# Varying a minibinder against a Pseudomonas (p)ppGpp enzyme

The target was the bifunctional (p)ppGpp synthetase/guanosine-3',5'-bis(diphosphate) 3'-pyrophosphohydrolase from Pseudomonas, possibly a single domain of it.

Target sequence: MPTSPPQHLYNKAWLFASHAHVGQKMTGSDLPYTTHVAMVANELIFAHREESVGMLEIALPTALLHDVLEDTPVTQDELAEAFGVEVASAVACLSKNLIVPFSEALYFAGIASHSKEAASVKLCDRITNLQSAPSTWKKAKRASYLVESAQILAALGHANGYLRQRLIDTMTRYEALYVDGFEG

Starting binder: MSEKKKRDIAELKELQKEHEQAKALHALLVKEGKQAPEFLALLARLIKVREKALNEFEEEIKQ

In silico complex, binder last:
């Protein structure tokens, strides 16, 4: 069965996300938030070349849209209309604000039980967020973020062996640069 | 009490709650026996790193 080229899906999702996130900046940065979602999609694309992240037509728009339900007025119905119910459902399970009351255990379990695509996107998102630490984070917060990252590995690492190892390597680098070398 | 100190105490309490949940999760993963031994060792080590950092943060607040 022929499918739309992946670059079409990327552009459609990225433009939608860019409109939805207008005015939003990355934490501690002047850069627009769409920089973050593009970096997450980049991690996904390169991982997919090494080991499948699932159906790319689901995973790729999910990566670009993963925060629209959490951070913007976009609704799940609007997302389903634009990208289909599978993408909308994956984005919904990645959205912490939809778990009431919030439980981190329920959040990770929900992603793990949802799909290979959703789990792979969460791994990519964590890898991306570990590329630096916000200057405002104390050592205790940085160390807590590493423990949470290990919990993500435990819950989701089976979804993709390449991403599992990349997250481990990224955590090692983060510890050395942003925890061990940090005196604040 | 200053507003900074109130924010720090609230942050410390939240991180301590997460720390206790992580220790409980580690114990469950050990009991389940489904994780690689080197992964369980990594998680245990990071929990200790967090514990040390939390103790330091608590001492800073007391000063």
């Amino acid at each position: 069965m022929p499918t739309s080229p992946p670059q079409h899906l990327y552009n459609k999702a990225w433009l939608f996300a860019s409109h939805a996130h207008v005015g939003q900046k990355m934490t501690g940065s002047d850069l627009p938030y769409t920089t973050h979602v593009a970096m997450v999609a980049n991690e996904l694309i390169f991982a997919h070349r090494e080991e499948s992240v699932g159906m790319l037509e689901i995973a790729l728009p999910t990566a670009l849209l993963h925060d629209v339900l959490e951070d913007t007025p976009v609704t799940q119905d609007e997302l389903a209309e634009a990208f289909g119910v599978e993408v909308a459902s994956a984005v919904a399970c990645l959205s912490k604000n939809l778990i009431v009351p919030f439980s981190e255990a329920l959040y990770f379990a929900g992603i793990a039980s949802h799909s290979k695509e959703a789990a792979s996107v969460k791994l990519c998102d964590r890898i991306t967020n570990l590329q630096s630490a916000p200057s405002t984070w104390k050592k205790a917060k940085r160390a807590s973020y590493l423990v949470e990252s290990a919990q993500i590995l435990a819950a989701l690492g089976h979804a993709n062996g390449y991403l599992r190892q990349r997250l481990i390597d990224t955590m090692t680098r983060y510890e050395a640069l942003y925890v061990d070398g940090f005196e604040g | 009490m200053s507003e900074k100190k109130k924010r720090d105490i609230a942050e410390l309490k939240e991180l301590q709650k997460e720390h206790e949940q992580a220790k409980a999760l580690h114990a469950l993963l050990v009991k389940e026996g489904k994780q690689a031994p080197e992964f369980l060792a990594l998680l245990a080590r990071l929990i200790k790193v967090r514990e040390k950092a939390l103790n330091e943060f608590e001492e800073e607040i007391k000063q």

All structures here are computed models, and the binding outcomes drawn from them are predictions rather than measurements.

## Contacts with target Ala140 and Gln151

The first variant carried L54E, in the binder's second helix, and predicted binding was unchanged. Leu54 had only grazed the target's Ala140, and glutamate did the same. A side chain this peripheral probably gave up little by trading a hydrophobic tip for a charge. Some contacts shifted elsewhere, but the starting design remained the parent.

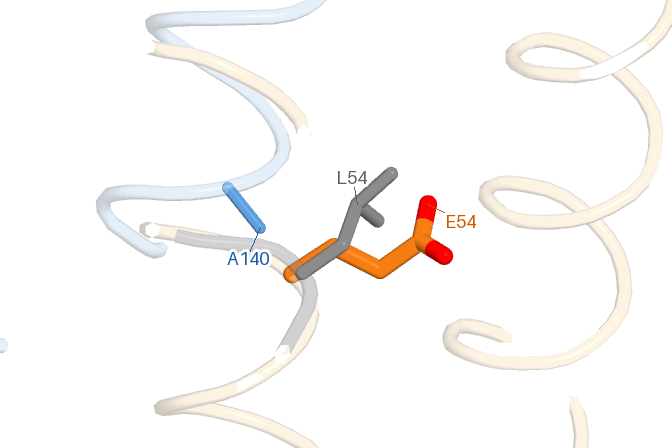
L54E beside target Ala140, with the old side chain in gray, the new one in orange and target residues in blue. Dashes in these pictures mark polar contacts in a single prediction; the description keeps to bonds found in a majority of the models.

L25S, in the first helix, brought neither a predicted gain nor a loss. Leucine had rested against the target's Gln151, which the shorter serine hardly reached. Elsewhere, binder Ile47 met target Val147, while binder Gln35 lost its hydrogen bond to the backbone of target Ala154. The leucine contact appeared dispensable, and the parent stayed as it was.

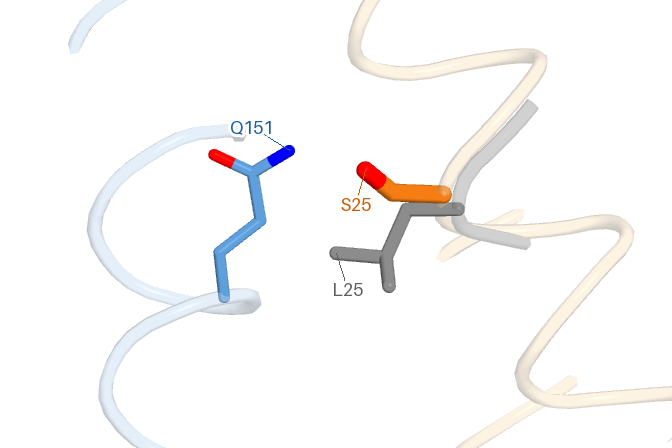
L25S with target Gln151.

F57I, near the end of the second helix, was expected to reduce affinity greatly. Phe57 had lain against the target's Lys138 and Ala140, but with isoleucine the binder could no longer be placed on the target with confidence. A flat ring can cover both a lysine's hydrocarbon stem and an alanine's methyl group, which a smaller, branched side chain may be unable to do. With no reliable model of the variant, that explanation remained tentative. Phenylalanine was kept.

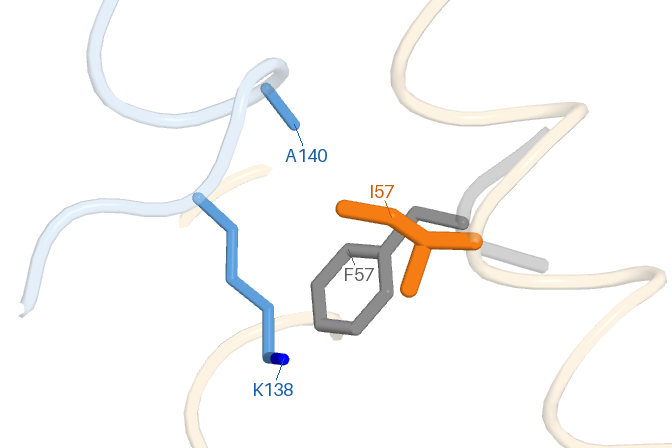
F57I with target Lys138 and Ala140.

## Around target Ala154 and Arg164

With F39D, early in the second helix, the modelled interaction got stronger. Phe39 had sat against the target's Ala150, Leu153 and Ala154. Aspartate kept the Leu153 and Ala154 contacts and added a salt bridge to target Arg164, as did the neighboring binder residue Glu38. Binder Leu43 took over at Ala150 and also reached target Gln151.

Hydrogen bonds were lost from binder Gln35 to the target's Ala154 backbone and from binder Arg50 to target Ser144. The new charge pairing plausibly outweighed those losses, a reminder that a hydrophobic patch bordered by arginine can suit an acidic residue. This variant became the parent.

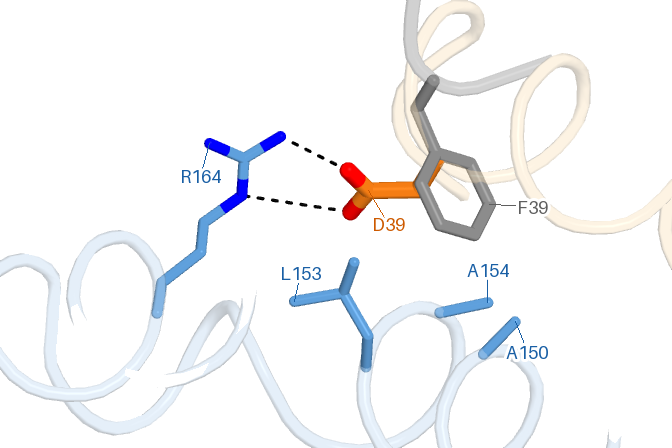
F39D with target Ala150, Leu153, Ala154 and Arg164.

Q35I, in the loop between the binder's helices, left predicted affinity about where it was. Glutamine, now without its hydrogen bond, simply leaned on the target's Ala154, and isoleucine did likewise. A more hydrophobic side chain seemed to add little to that contact, and the mutation was not adopted.

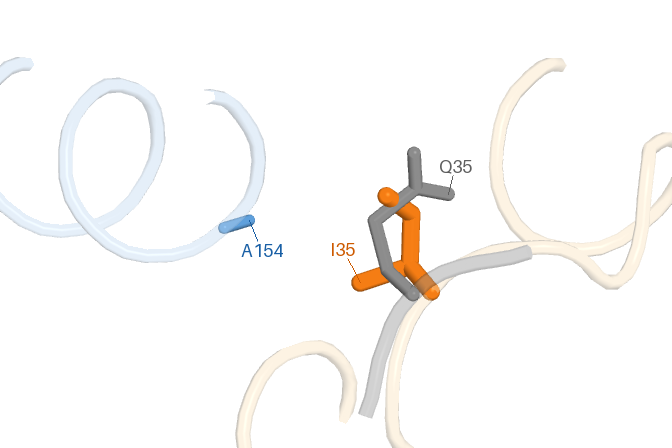
Q35I with target Ala154.

## Along the target helix bearing Ala140 and Ser144

The R50I variant, altered in the middle of the second helix, was expected to bind about as well as the parent. Isoleucine touched the same target residues as arginine had: Ala143, Ser144 and Val147. Arginine's hydrocarbon stem could evidently be replaced by another nonpolar surface, although gains and losses elsewhere blurred the comparison. The parent was retained.

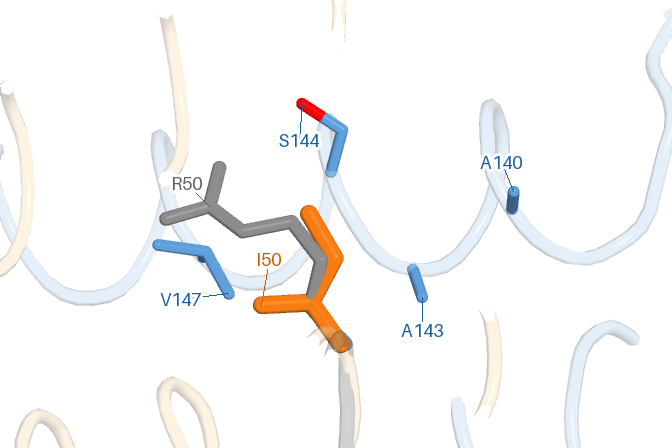
R50I with target Ala140, Ala143, Ser144 and Val147.

For F57W, predicted binding was unchanged. Tryptophan covered the target's Lys138 and Ala140 just as phenylalanine had, and binder Leu54 settled against Ala140 too. Set beside the isoleucine result, this suggested that the position needed a broad aromatic face, with no benefit from a larger one. Phe57 stayed.

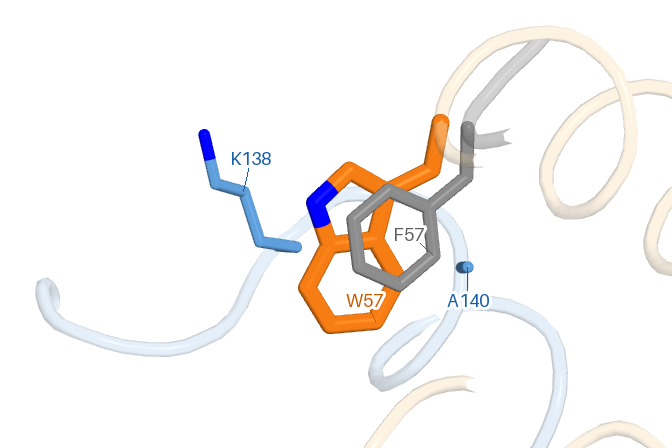
F57W with target Lys138 and Ala140.

Back in the loop, Q35E made no appreciable difference to the modelled interaction. Glutamate lay against the target's Ala154 as glutamine had, and its charge found no partner. Amide, hydrophobic and acidic side chains had now all performed alike here, so the parent kept Gln35.

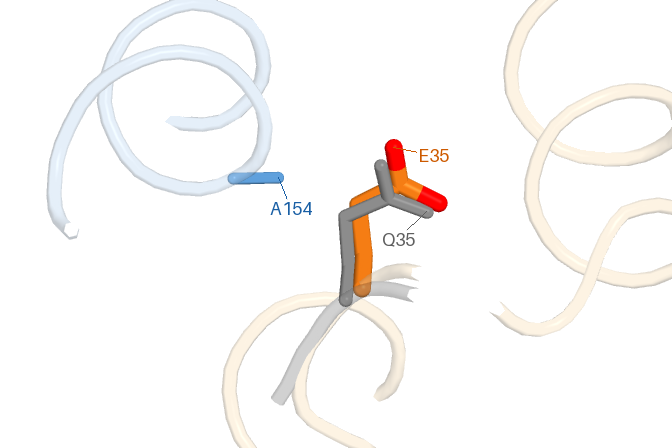
Q35E with target Ala154.

E11D, in the first helix, was also predicted to be neutral. Glu11 had only brushed the target's Lys138 and Lys141, and the shorter aspartate made no lasting contact. Opposite charges that meet so loosely probably contribute little, especially when exposed to water. The mutation was dropped.

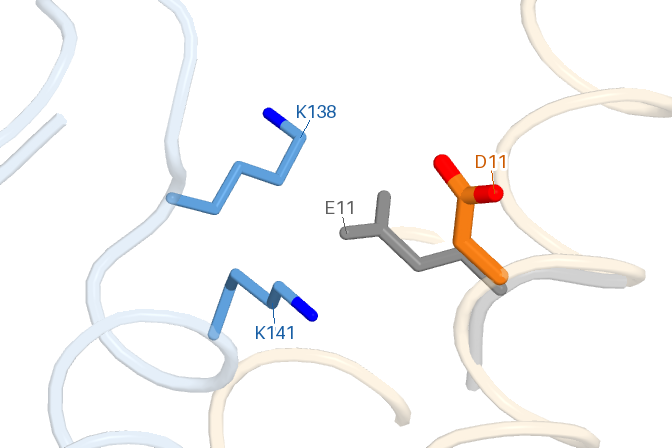
E11D with target Lys138 and Lys141.

R50Q produced a predicted gain. In the parent, Arg50 had touched the target's Ala143, Ser144 and Val147 without hydrogen bonding to them. Glutamine gave up Ala143, stayed against Ser144 and Val147, and formed a hydrogen bond with Ser144. That bond was the likely source of the gain, since isoleucine, whose side chain cannot make one, had only matched arginine. The new parent carried both F39D and R50Q.

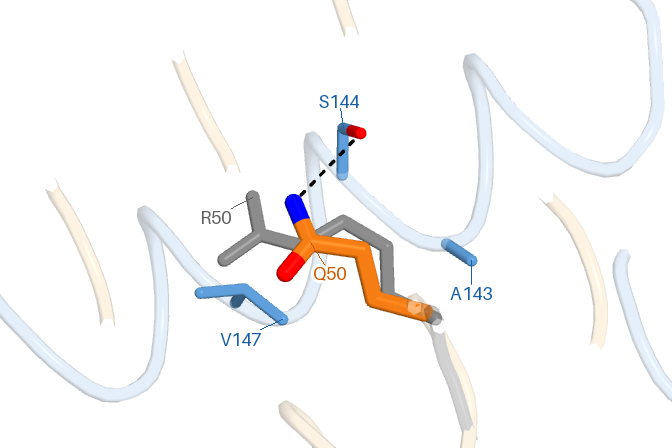
R50Q with target Ala143, Ser144 and Val147.

## The binder's first helix and loop

D8S, near the binder's N-terminus, was expected neither to enhance nor to reduce affinity. Asp8 had been in marginal contact with the target's Lys138, and serine had no steady partner on the target. Binder Lys4 also ceased to sit close to Lys138, removing a like-charge pairing. Either both effects were small or they offset each other. The parent was unchanged.

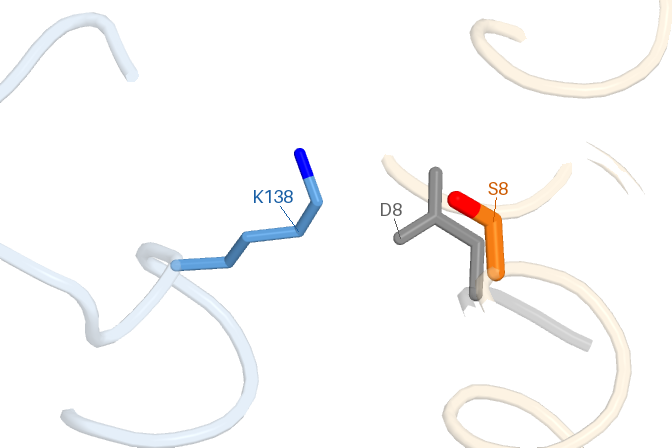
D8S with target Lys138.

With L28V, later in the first helix, the modelled interaction was about as strong as before. Leucine had just skimmed the target's Ala105, and the shorter valine lost regular contact with it. So faint a hydrophobic contact was presumably worth little. Leu28 was retained.

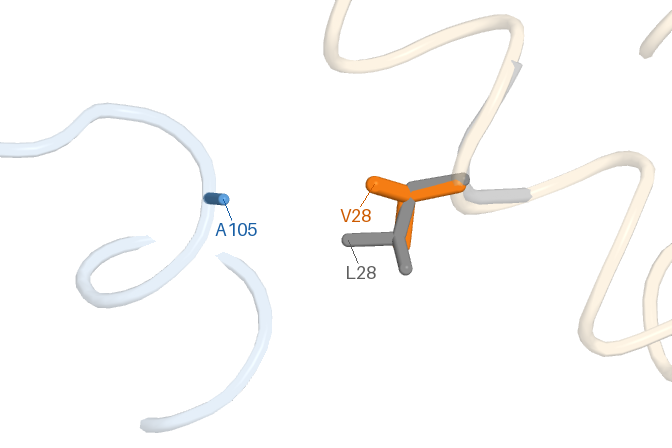
L28V with target Ala105.

The loop mutation A36V gave no predicted change. Alanine and valine both sat at the fringe of the target's Arg164. Binder Glu38 lost its salt bridge to that arginine, which hinted that this bridge mattered little while binder Asp39 still supplied one. The variant was not carried forward.

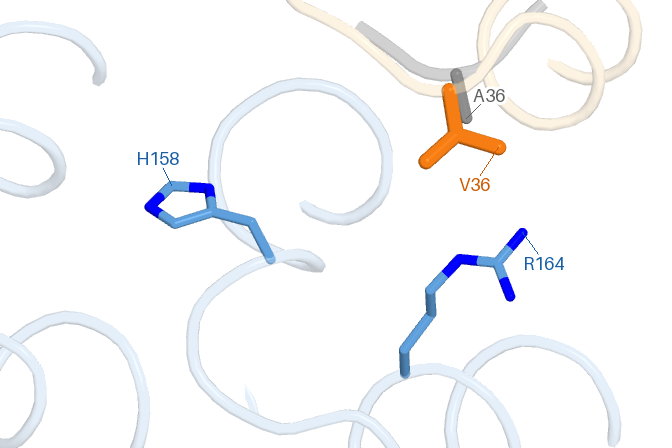
A36V with target His158 and Arg164.

L25S was tried again on the current parent, and predicted binding held steady. This time Leu25 had been nestled against the target's Ala105 and Phe108 as well as Gln151, whereas serine kept only a glancing contact with Gln151. Losing that hydrophobic packing might have seemed costly, and the contacts did not explain why it was tolerated. The parent kept its leucine.

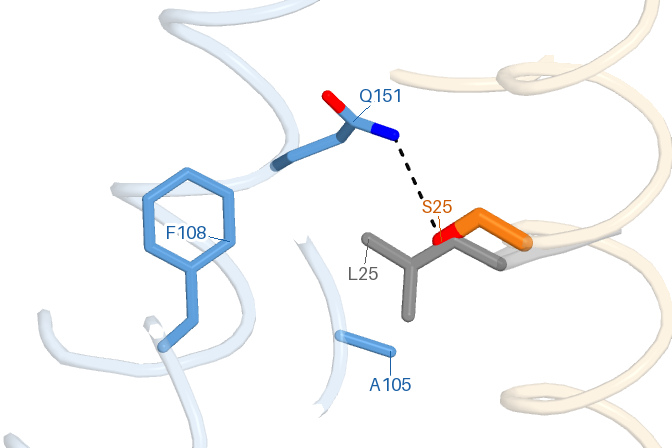
L25S with target Ala105, Phe108 and Gln151.

## Beside target Ala150

The L43I variant, in the second helix, was expected to be neither a stronger nor a weaker binder. Isoleucine, a hydrophobic residue of the same size, preserved leucine's contacts with the target's Ala150 and Gln151. Among the shifts elsewhere, binder Leu42 reached target Ala150 and binder Asp39 slipped off target Leu153. The site appeared to accept either shape, and the parent stood.

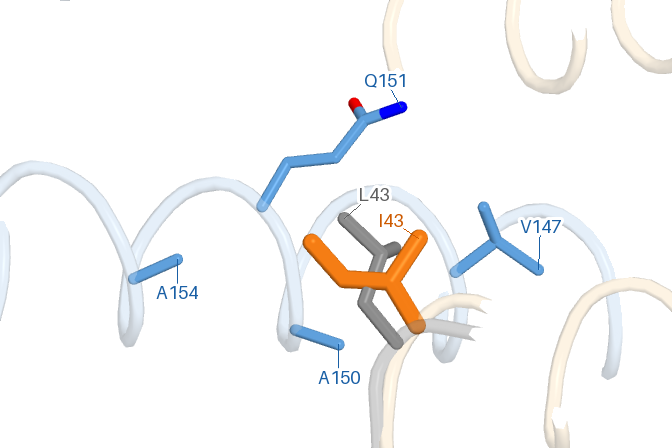
L43I with target Val147, Ala150, Gln151 and Ala154.

## The interface as a whole

The best design combined F39D and R50Q. It was expected to be a much stronger binder than the starting design, and its interface was modelled with confidence.

Final binder: MSEKKKRDIAELKELQKEHEQAKALHALLVKEGKQAPEDLALLARLIKVQEKALNEFEEEIKQ

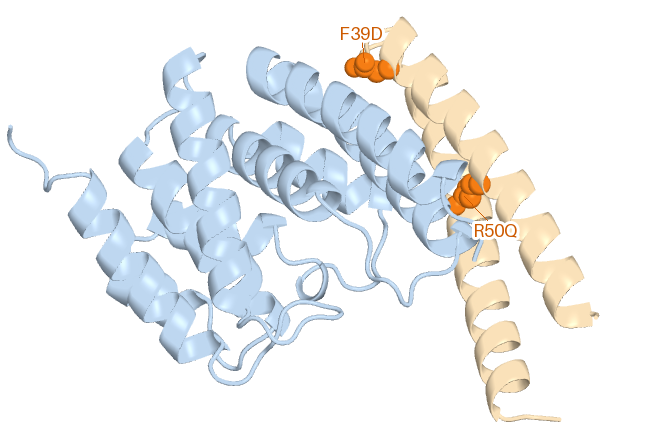
The whole final complex, with the target in pale blue, the binder in pale orange and the side chains that differ from the start as orange spheres.

The predictions favored a binder whose second helix carried most of the interface, with distinct chemistry at three positions. Position 57 called for an aromatic ring over target Lys138 and Ala140. Position 50 did best with glutamine, hydrogen bonded to target Ser144 and lying against Val147. Position 39 favored aspartate, paired with target Arg164.

Between them, leucine or isoleucine at binder position 43 suited target Ala150 and Gln151. Other binder contacts were present but never tested by mutation, including Leu15 with target Ala140 and Lys141, Arg45 with Glu175, Leu46 with Leu146, Ile47 with Val147, and Ala53 with Lys139 and Ala140.

Binder positions 8, 11, 25, 28, 35, 36 and 54 tolerated the mutations tried but offered no predicted gain. The change to avoid, according to the models, was replacing the ring at position 57 with a smaller, branched side chain such as isoleucine.